Biochemist: The target is steroid Delta-isomerase from Pseudomonadota: MSAQTPERLCTLFTECFGAGDLDALVALYEDQAVLLPQPGHMARGRVAIRASLAAFLAMKGSFRMSPPRVIQGDGIALLFADWTLDAVGPDGSSINLAGQTTDVARRQPDGRWLYAIDSPFGVAGIG

The starting antibody Fv, numbered sequentially along each chain, is: VH: QVQLVQSGAEVKKPGSSVKVSCKASGGTFLVYPVSWVRQAPGQGLEYLGYILALLDIKRYNQKFKGRVTITADKSTSTAYMELSSLRSEDTAVYYCAREDVDLKTDDKKDYWGQGTMVTVSS VL: DVVMTQSPLSLPVTLGQPASISCRSSQSLLQSNGDTYLYWFQQRPGQSPRRLIYKVSDRYSGVPDRFSGSGSGTDFTLKISRVEAEDVGVYYCMQHLNGRSTFGQGTKLEIK

Backbone model:
């Protein structure tokens, strides 16, 4: 599966996340992409991104994401979406994460779109 | 194969604090929750809390919430447990444990540190 | 506090025979999500503890299928269908009710 539009990339992410498919999720990112999985933390490159995505998937939570608002330039796009992740921690307590992601997607030479920057907490995640 | 290596034994005075470290071998980043458990000599086990370092999620057993602080250093793949206002009844072996989840099978794997003896004496 | 009471506290068993350990909580361990966070731990002599069972009946990877957990509400049981020499040690039940975690006092299993 591949994203032929920036909007499709967000749909694929949600589907792959719901399926628990870590390999498919990692494949949605450029080799040198950046993910900010929490404020003050940066995961650069697919190895670090895989570790971050594994942590989110291991929660076995319910992930939801709104349709993105997209600002598309030539071969590049900004994506904005609201998301929630509701899970239960290893001690049985509730974990309820939410944010407004700000993402950069880039069109590849083969025409598919990949994440270049994934900031799940938007501007707050930069800090 | 994951191995959790803890810091060495400590002798402390009442009223002070202790900070025990737990490092994953091979420099593996702390992706999965790290829990802390203690065992007083000749006694059973007692749960302290956990940290999911990558997501900065921390939970403490309410019995210890005022005295225990659990942190992690992602650059060194090391989790820490600090217990303040030490009392003689805090004398125990302190263990870290990590629970990994195989995302394809949902199987859980269990890893434990070797334990750190903390002795509180006047 | 949730009090976890194990029975028996000492359990001598003949090799190859079954063993059963009871754990009772002072209140129901059923969470609002329908799950029960009840665990069984094993501690062999001179070793760190290890987790055997989570969520009442689910085994951790590498735990032999001769170990099984059951129960609900306030009453829980760990069974070993055929005790082996390596099963010697202390067994603990533990619960997580809304982030409040407590252990039973332990059951020492010995080969007689």
């Amino acid at each position: 599966m591949s994203a032929q539009t920036p909007e499709r990339l967000c749909t694929l992410f949600t589907e792959c996340f719901g399926a628990g498919d870590l390999d498919a999720l990692v494949a949605l990112y450029e080799d040198q992409a950046v993910l900010l999985p929490q404020p003050g933390h940066m995961a650069r490159g697919r190895v670090a991104i895989r570790a971050s995505l594994a942590a989110f998937l291991a929660m076995k939570g319910s992930f939801r994401m709104s349709p993105p608002r997209v600002i598309q330039g030539d071969g590049i796009a900004l994506l904005f979406a609201d998301w929630t992740l509701d899970a239960v921690g290893p001690d049985g307590s509730s974990i309820n994460l939410a944010g407004q992601t700000t993402d950069v997607a880039r069109r590849q030479p083969d025409g598919r779109w990949l994440y270049a920057i994934d900031s799940p907490f938007g501007v707050a995640g930069i800090g | 194969q994951v191995q959790l290596v803890q810091s060495g034994a400590e002798v402390k005075k009442p009223g002070s604090s202790v900070k025990v470290s737990c490092k994953a071998s091979g420099g593996t980043f702390l992706v999965y929750p790290v829990s802390w458990v203690r065992q007083a000599p000749g006694q059973g086990l007692e749960y302290l809390g956990y940290i999911l370092a990558l997501l900065d999620i921390k939970r403490y057993n309410q019995k210890f919430k005022g005295r225990v602080t659990i942190t992690a250093d992602k650059s060194t793949s090391t989790a820490y447990m600090e217990l303040s206002s030490l009392r003689s009844e805090d004398t125990a072996v302190y263990y870290c444990a990590r629970e990994d989840v195989d995302l394809k099978t949902d199987d859980k794997k269990d890893y434990w540190g070797q334990g750190t003896m903390v002795t509180v004496s006047s | 506090d949730v009090v976890m009471t194990q029975s028996p506290l000492s359990l001598p068993v003949t090799l190859g025979q079954p063993a059963s350990i009871s754990c009772r909580s002072s209140q129901s361990l059923l969470q609002s999500n329908g799950d029960t966070y009840l665990y069984w731990f094993q501690q062999r002599p001179g070793q760190s503890p290890r987790r055997l069972i989570y969520k009442v009946s689910d085994r951790y990877s590498g735990v032999p299928d001769r170990f099984s957990g059951s129960g609900s509400g306030t009453d829980f049981t760990l069974k070993i269908s055929r005790v082996e020499a390596e099963d010697v040690g202390v067994y603990y039940c533990m619960q997580h009710l809304n982030g409040r975690s407590t252990f039973g006092q332990g059951t020492k299993l010995e080969i007689k």

All structures and binding effects here are computed, and would need experiments to confirm them.

What does heavy-chain Y50V/R59K do?

Structural biologist: Predicted binding is weaker, so the starting design remains the incumbent. Heavy-chain Tyr50 rests against target Pro90 and Asp91, whereas valine reaches only Pro90. The lysine touches target Asp91 but lacks the arginine's hydrogen bond to the Ser94 backbone. Either loss could matter.

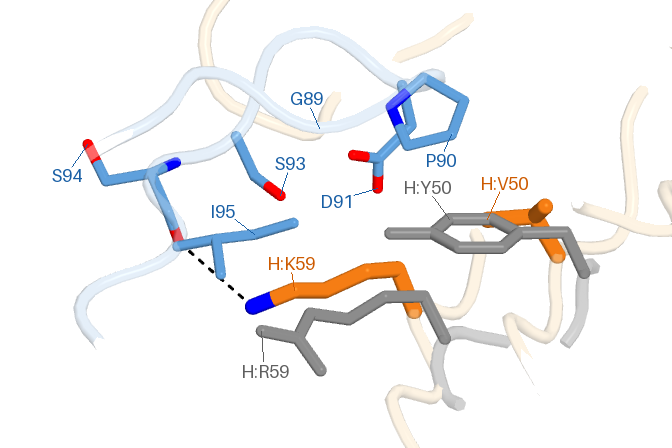
Heavy-chain Y50V/R59K near target Pro90, Asp91 and Ser94, with old side chains gray, new ones orange and target residues blue. In every panel, a dashed line is a polar contact in that particular model; the text follows the consensus of the predictions, so the two can differ.

Biochemist: And heavy-chain Y32F/Y50L?

Structural biologist: It comes out far behind in the prediction. The tyrosines contact target Ala58 and the Pro90 loop, respectively, but the variant has no reliable pose to show what replaces those contacts.

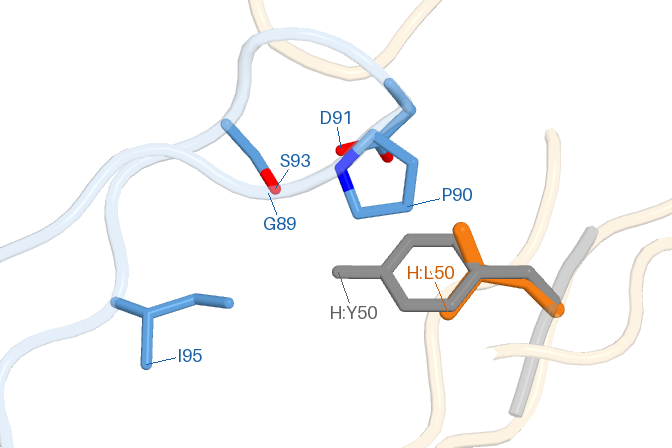
Heavy-chain Y50L, overlaid on the incumbent's pose, near target Pro90 and Asp91.

Biochemist: What about heavy-chain D56G with light-chain Q31R?

Structural biologist: The modelled interaction gets much stronger, making this the incumbent. Light-chain Gln31 only grazes target Gly92; the longer arginine hydrogen-bonds to that residue's backbone and lies against Val88. Heavy-chain position 56 loses its backbone hydrogen bond to target Gln38. Arginine's reach plausibly explains the gain, though removing the aspartate may contribute.

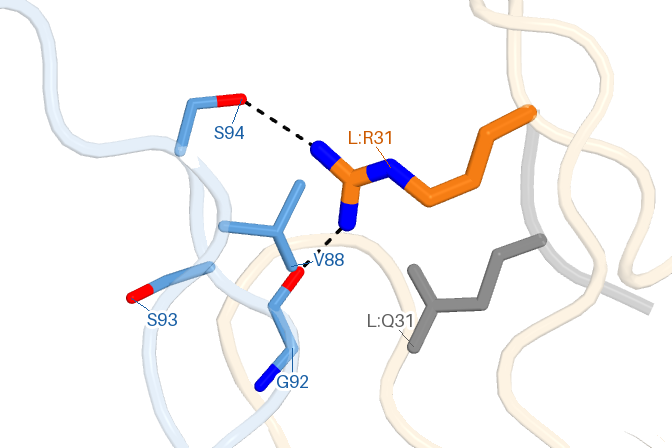
Light-chain Q31R beside target Val88 and Gly92.

Biochemist: How does heavy-chain Y32K/Y50N with light-chain R31Y fare?

Structural biologist: Predicted binding is far weaker. No dependable pose emerges, so I can only suspect the cost of removing both aromatic rings and the arginine's hydrogen bond.

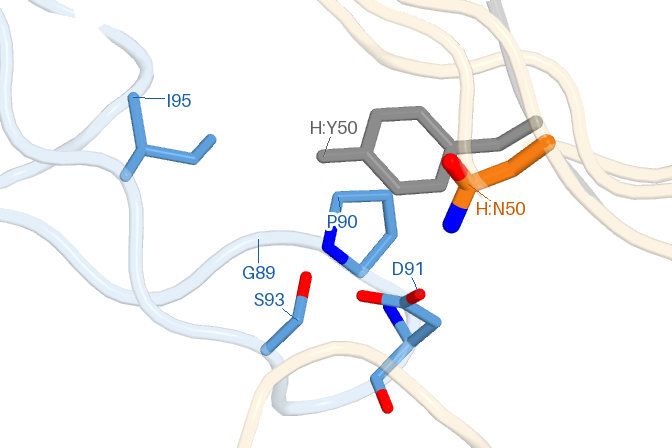
Heavy-chain Y50N, overlaid on the incumbent's pose, near target Pro90 and Asp91.

Biochemist: And heavy-chain L52W with light-chain H96Y?

Structural biologist: The modelled interface improves, and both replacements carry forward. Heavy-chain Leu52 contacts target Met59, while the broader tryptophan spans Ala58, Met59 and Ile95, a hydrophobic patch suited to its ring. The light-chain tyrosine gives up histidine's hydrogen bonds to the target's Pro90 and Asp91 backbone, lying along Asp91, Gly92 and Ser93. Heavy-chain Val101 also gains target Ala58, and heavy-chain Asp102 makes a backbone hydrogen bond to target Lys60.

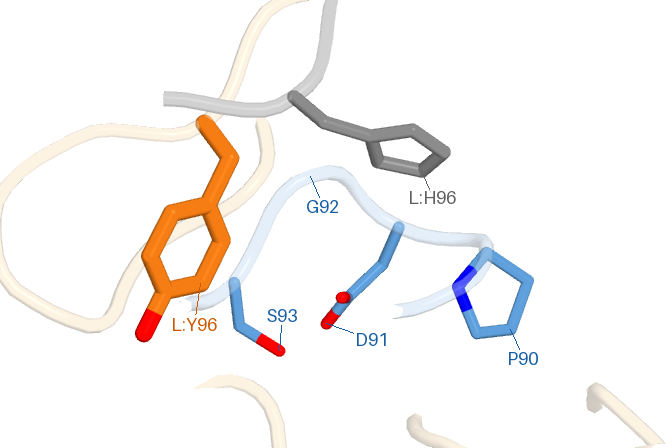
Light-chain H96Y beside target Pro90 through Ser93.

Biochemist: What happens with heavy-chain V31M/E99L?

Structural biologist: The modelled interface deteriorates sharply. Heavy-chain Val31 fits against the target's helical Ala51, Ala54 and Ala55, and methionine loses Ala54. Heavy-chain position 99 only brushes target Pro90 either way, but heavy-chain Tyr50 loses its hydrogen bond to target Ser93. Removing the glutamate might therefore act indirectly.

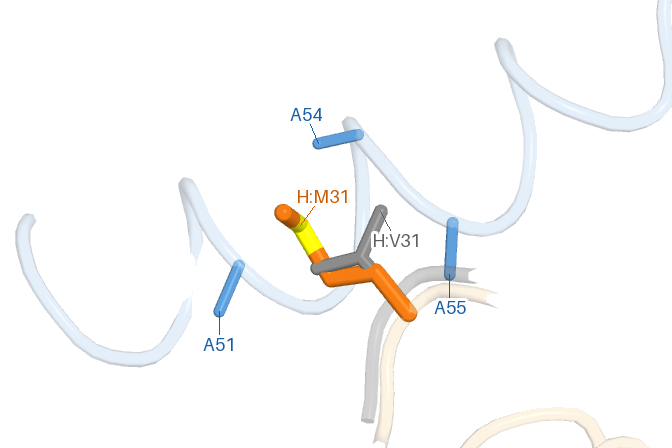
Heavy-chain V31M beside target Ala51, Ala54 and Ala55.

Biochemist: Next, heavy-chain L55I/G56Y with light-chain Y39N?

Structural biologist: This is predicted to be harmless, with no real gain, so the incumbent stays. Isoleucine keeps leucine's contacts with target Ala55, Phe56 and Met59, and the new tyrosine meets Gln38 and His41. Light-chain position 39 lets go of target Asp91 and Gly92, while light-chain Arg31 gains a hydrogen bond to target Ser94. The changes may cancel.

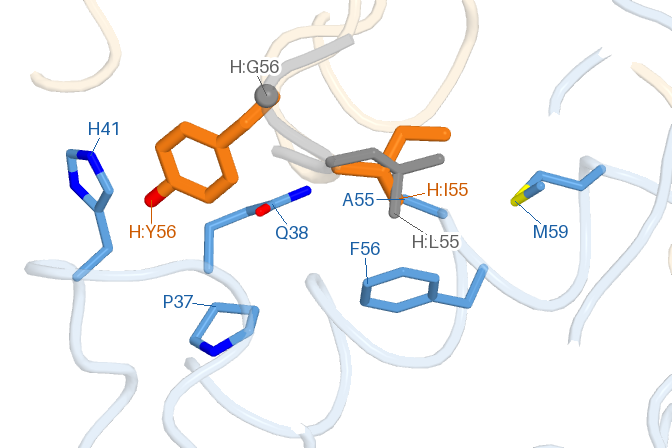
Heavy-chain L55I/G56Y near target Gln38, His41, Phe56 and Met59.

Biochemist: And heavy-chain Y50G/L55I?

Structural biologist: The modelled interaction gets much weaker. Glycine loses the tyrosine's contacts with target Gly89, Pro90 and Asp91 and its hydrogen bond to Ser93. Isoleucine still meets target Phe56 and Met59 and is tolerated in the previous variant, so the missing ring is the likelier cause.

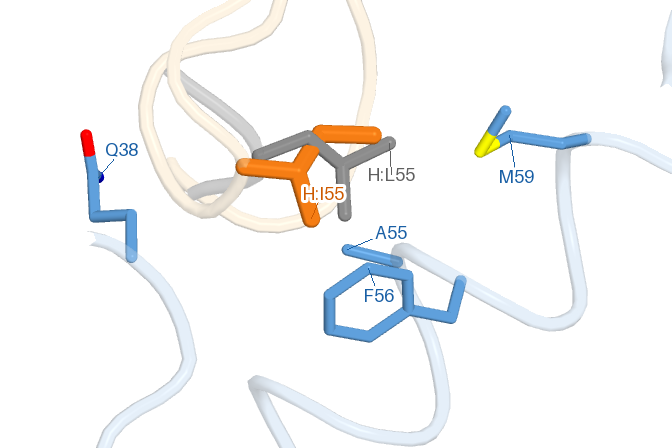
Heavy-chain L55I beside target Ala55, Phe56 and Met59.

Biochemist: What about heavy-chain L103M/K104V?

Structural biologist: That pair is predicted to be very harmful. Heavy-chain Leu103 nestles among target Leu22, Ala54, Leu57 and Ala58, its backbone hydrogen-bonding to Lys60. Methionine keeps only Leu57 and Ala58, suggesting that branched shape matters as well as hydrophobicity. Valine loses the lysine's faint contacts with target Gly20 and Lys60.

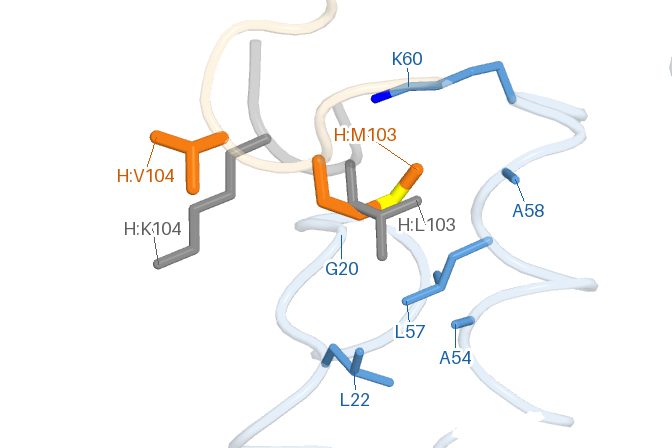
Heavy-chain L103M/K104V near target Leu22, Leu57 and Lys60.

Biochemist: How about heavy-chain P33R/L55V/L103K?

Structural biologist: It falls far behind in the prediction, without a trustworthy pose. Charged side chains probably suit neither target Pro90, which the proline contacts, nor the nonpolar patch around Leu57. The shorter valine may add to the cost.

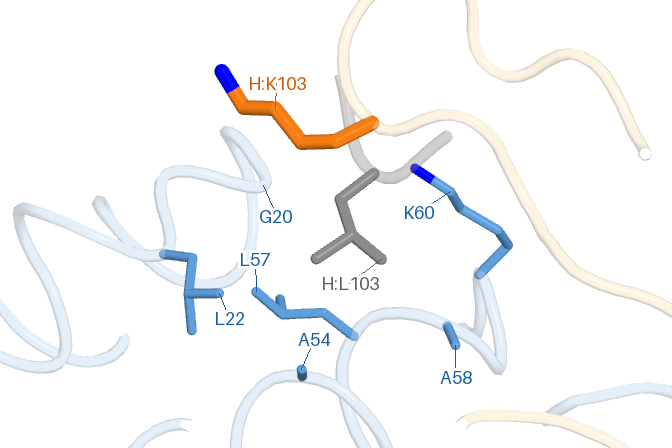
Heavy-chain L103K, overlaid on the incumbent's pose, near target Leu22 and Leu57.

Biochemist: And heavy-chain G56Q with light-chain Y37R?

Structural biologist: Predicted binding is about the same, and neither is kept. Arginine retains the tyrosine's contact with target Val88 and adds hydrogen bonds to Ser94 and the Gly92 backbone. However, light-chain Arg31 loses its own bond to target Gly92, so the arginines may substitute for each other. Glutamine touches target Gln38 without the backbone hydrogen bond that glycine makes in this incumbent.

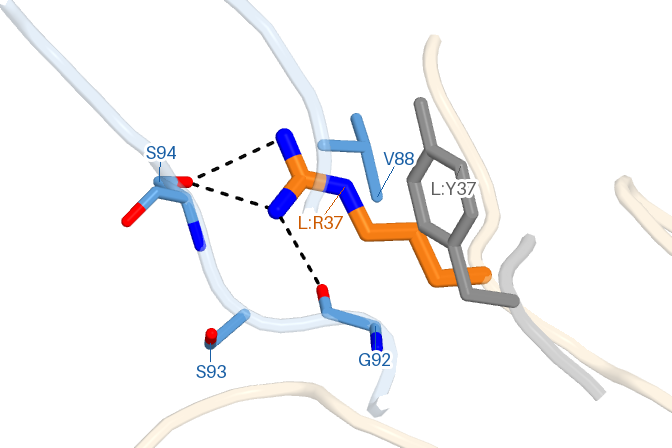
Light-chain Y37R beside target Val88, Gly92 and Ser94.

Biochemist: What does heavy-chain P33Y/L54Y/L55Q do?

Structural biologist: The modelled interface deteriorates badly. Heavy-chain Tyr33 adds target Ile95, but heavy-chain Trp52 loses it. Heavy-chain position 54 loses its backbone hydrogen bond to target Gln38, and the glutamine keeps target Phe56 but not Ala55 or Met59. Crowding and added polarity could both contribute.

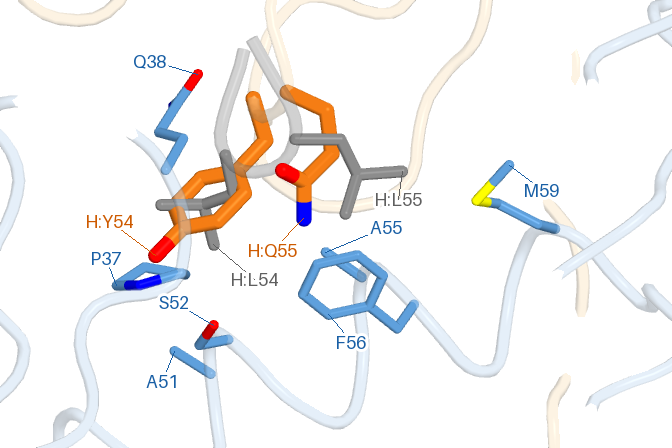
Heavy-chain L54Y/L55Q near target Gln38, Ala55, Phe56 and Met59.

Biochemist: And heavy-chain R59M/V101W?

Structural biologist: Predicted binding is much weaker. Tryptophan keeps valine's contact with target Lys60 but loses Ala58, and heavy-chain Leu103 loses target Leu22 and Ala54, as though the bulky ring displaces the binder's loop. Heavy-chain position 59 makes only glancing contact either way.

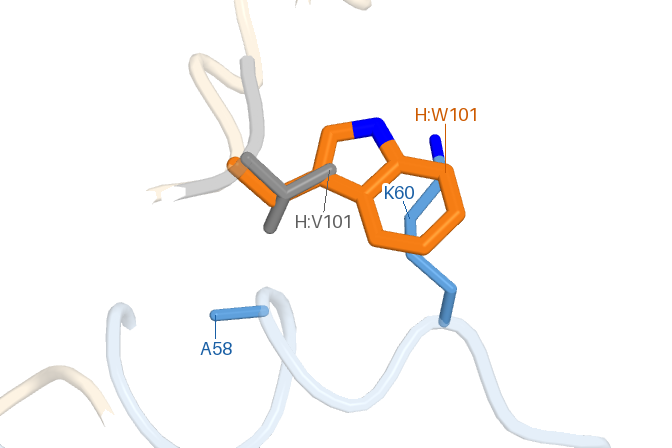
Heavy-chain V101W beside target Ala58 and Lys60.

Biochemist: What about heavy-chain S35M/G56T?

Structural biologist: It comes out level in the prediction, leaving the incumbent in place. Methionine loses serine's marginal contact with target Pro90, and threonine touches Gln38 without glycine's backbone hydrogen bond. A new hydrogen bond from heavy-chain Tyr47 to target Asp91 may offset the losses.

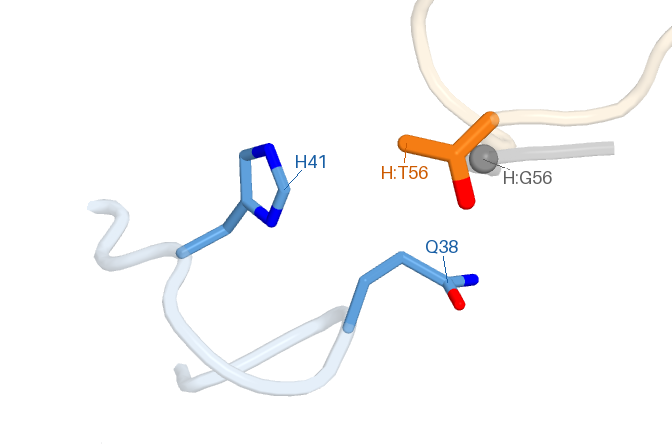
Heavy-chain G56T near target Gln38 and His41.

Biochemist: And heavy-chain L30G with light-chain Y96H/N98D?

Structural biologist: Together they are predicted to be helpful, and this becomes the incumbent. The restored histidine again hydrogen-bonds to the backbone of target Pro90 and Asp91, and heavy-chain Trp52 gains target Pro90. The glycine skims target Ala55 and the aspartate skims Gly92 through Ser94, where their predecessors make no lasting contact. No single replacement can take the credit.

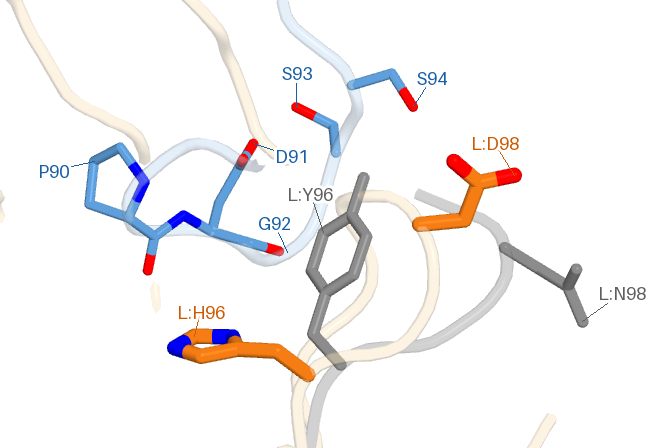
Light-chain Y96H/N98D near target Pro90 through Ser94, with the previous binder overlaid on the variant's pose.

Biochemist: How does heavy-chain T105S with light-chain H96Y fare?

Structural biologist: The modelled interaction is essentially unchanged, so the incumbent stands. Serine preserves threonine's backbone hydrogen bond to target Lys60. Tyrosine again sacrifices histidine's hydrogen bonds, while light-chain Tyr39 gains one to the target's Gly92 backbone. This suggests that histidine alone may not explain the preceding gain.

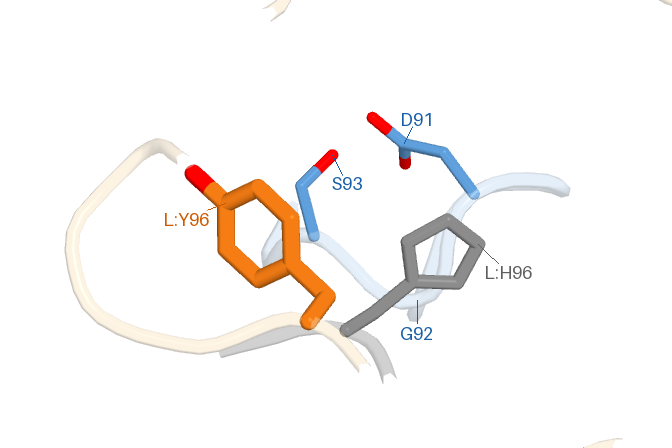
Light-chain H96Y near target Asp91, Gly92 and Ser93, with the previous binder overlaid on the variant's pose.

Biochemist: And heavy-chain Y32W/Y50R?

Structural biologist: It comes out far behind in the prediction. Tryptophan keeps target Ala58, and arginine forms a salt bridge with Asp91, but heavy-chain positions 50 and 33 both lose target Pro90. The charge pair apparently cannot make up for the lost packing.

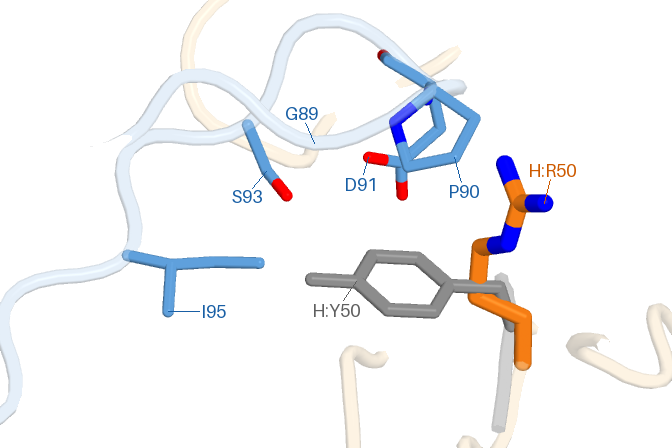
Heavy-chain Y50R beside target Pro90 and Asp91.

Biochemist: Which design is best overall?

Structural biologist: The one carrying heavy-chain L30G/L52W/D56G and light-chain Q31R/N98D, whose predicted binding is far stronger than the starting design's: VH: QVQLVQSGAEVKKPGSSVKVSCKASGGTFGVYPVSWVRQAPGQGLEYLGYIWALLGIKRYNQKFKGRVTITADKSTSTAYMELSSLRSEDTAVYYCAREDVDLKTDDKKDYWGQGTMVTVSS VL: DVVMTQSPLSLPVTLGQPASISCRSSQSLLRSNGDTYLYWFQQRPGQSPRRLIYKVSDRYSGVPDRFSGSGSGTDFTLKISRVEAEDVGVYYCMQHLDGRSTFGQGTKLEIK

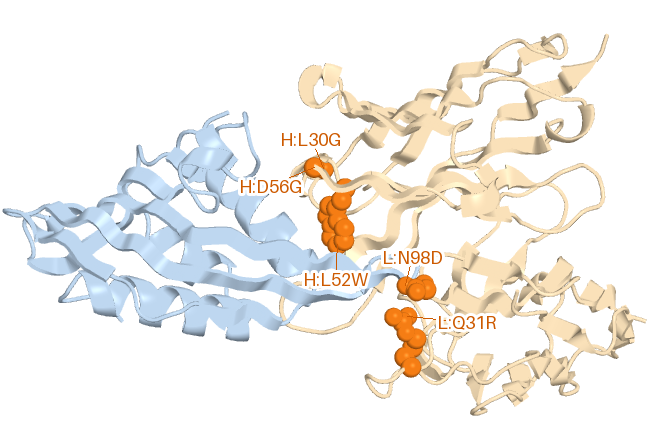
The final complex, with the target pale blue, the binder pale orange and side chains that differ from the start as orange spheres.

Biochemist: What does this target want from a binder?

Structural biologist: The predictions favor closely fitted hydrophobic side chains against the target's helical stretch from Ala51 to Met59: heavy-chain Val31, Leu55, Val101 and Leu103, with Trp52 bridging to target Pro90 and Ile95. The heavy-chain backbone adds hydrogen bonds to target Gln38 and Lys60.

Around target Pro90 to Gly92, they favor the aromatic ring of heavy-chain Tyr50 and hydrogen-bond donors at light-chain Arg31 and His96, although tyrosine seems comparable at the latter. Heavy-chain position 56 accepts several uncharged residues.

They disfavor replacing heavy-chain Tyr50, enlarging heavy-chain Val31, Pro33 or Val101, reshaping heavy-chain Leu103, and putting polar groups against the hydrophobic helix. Because every variant combines replacements, these preferences for individual positions remain inferences.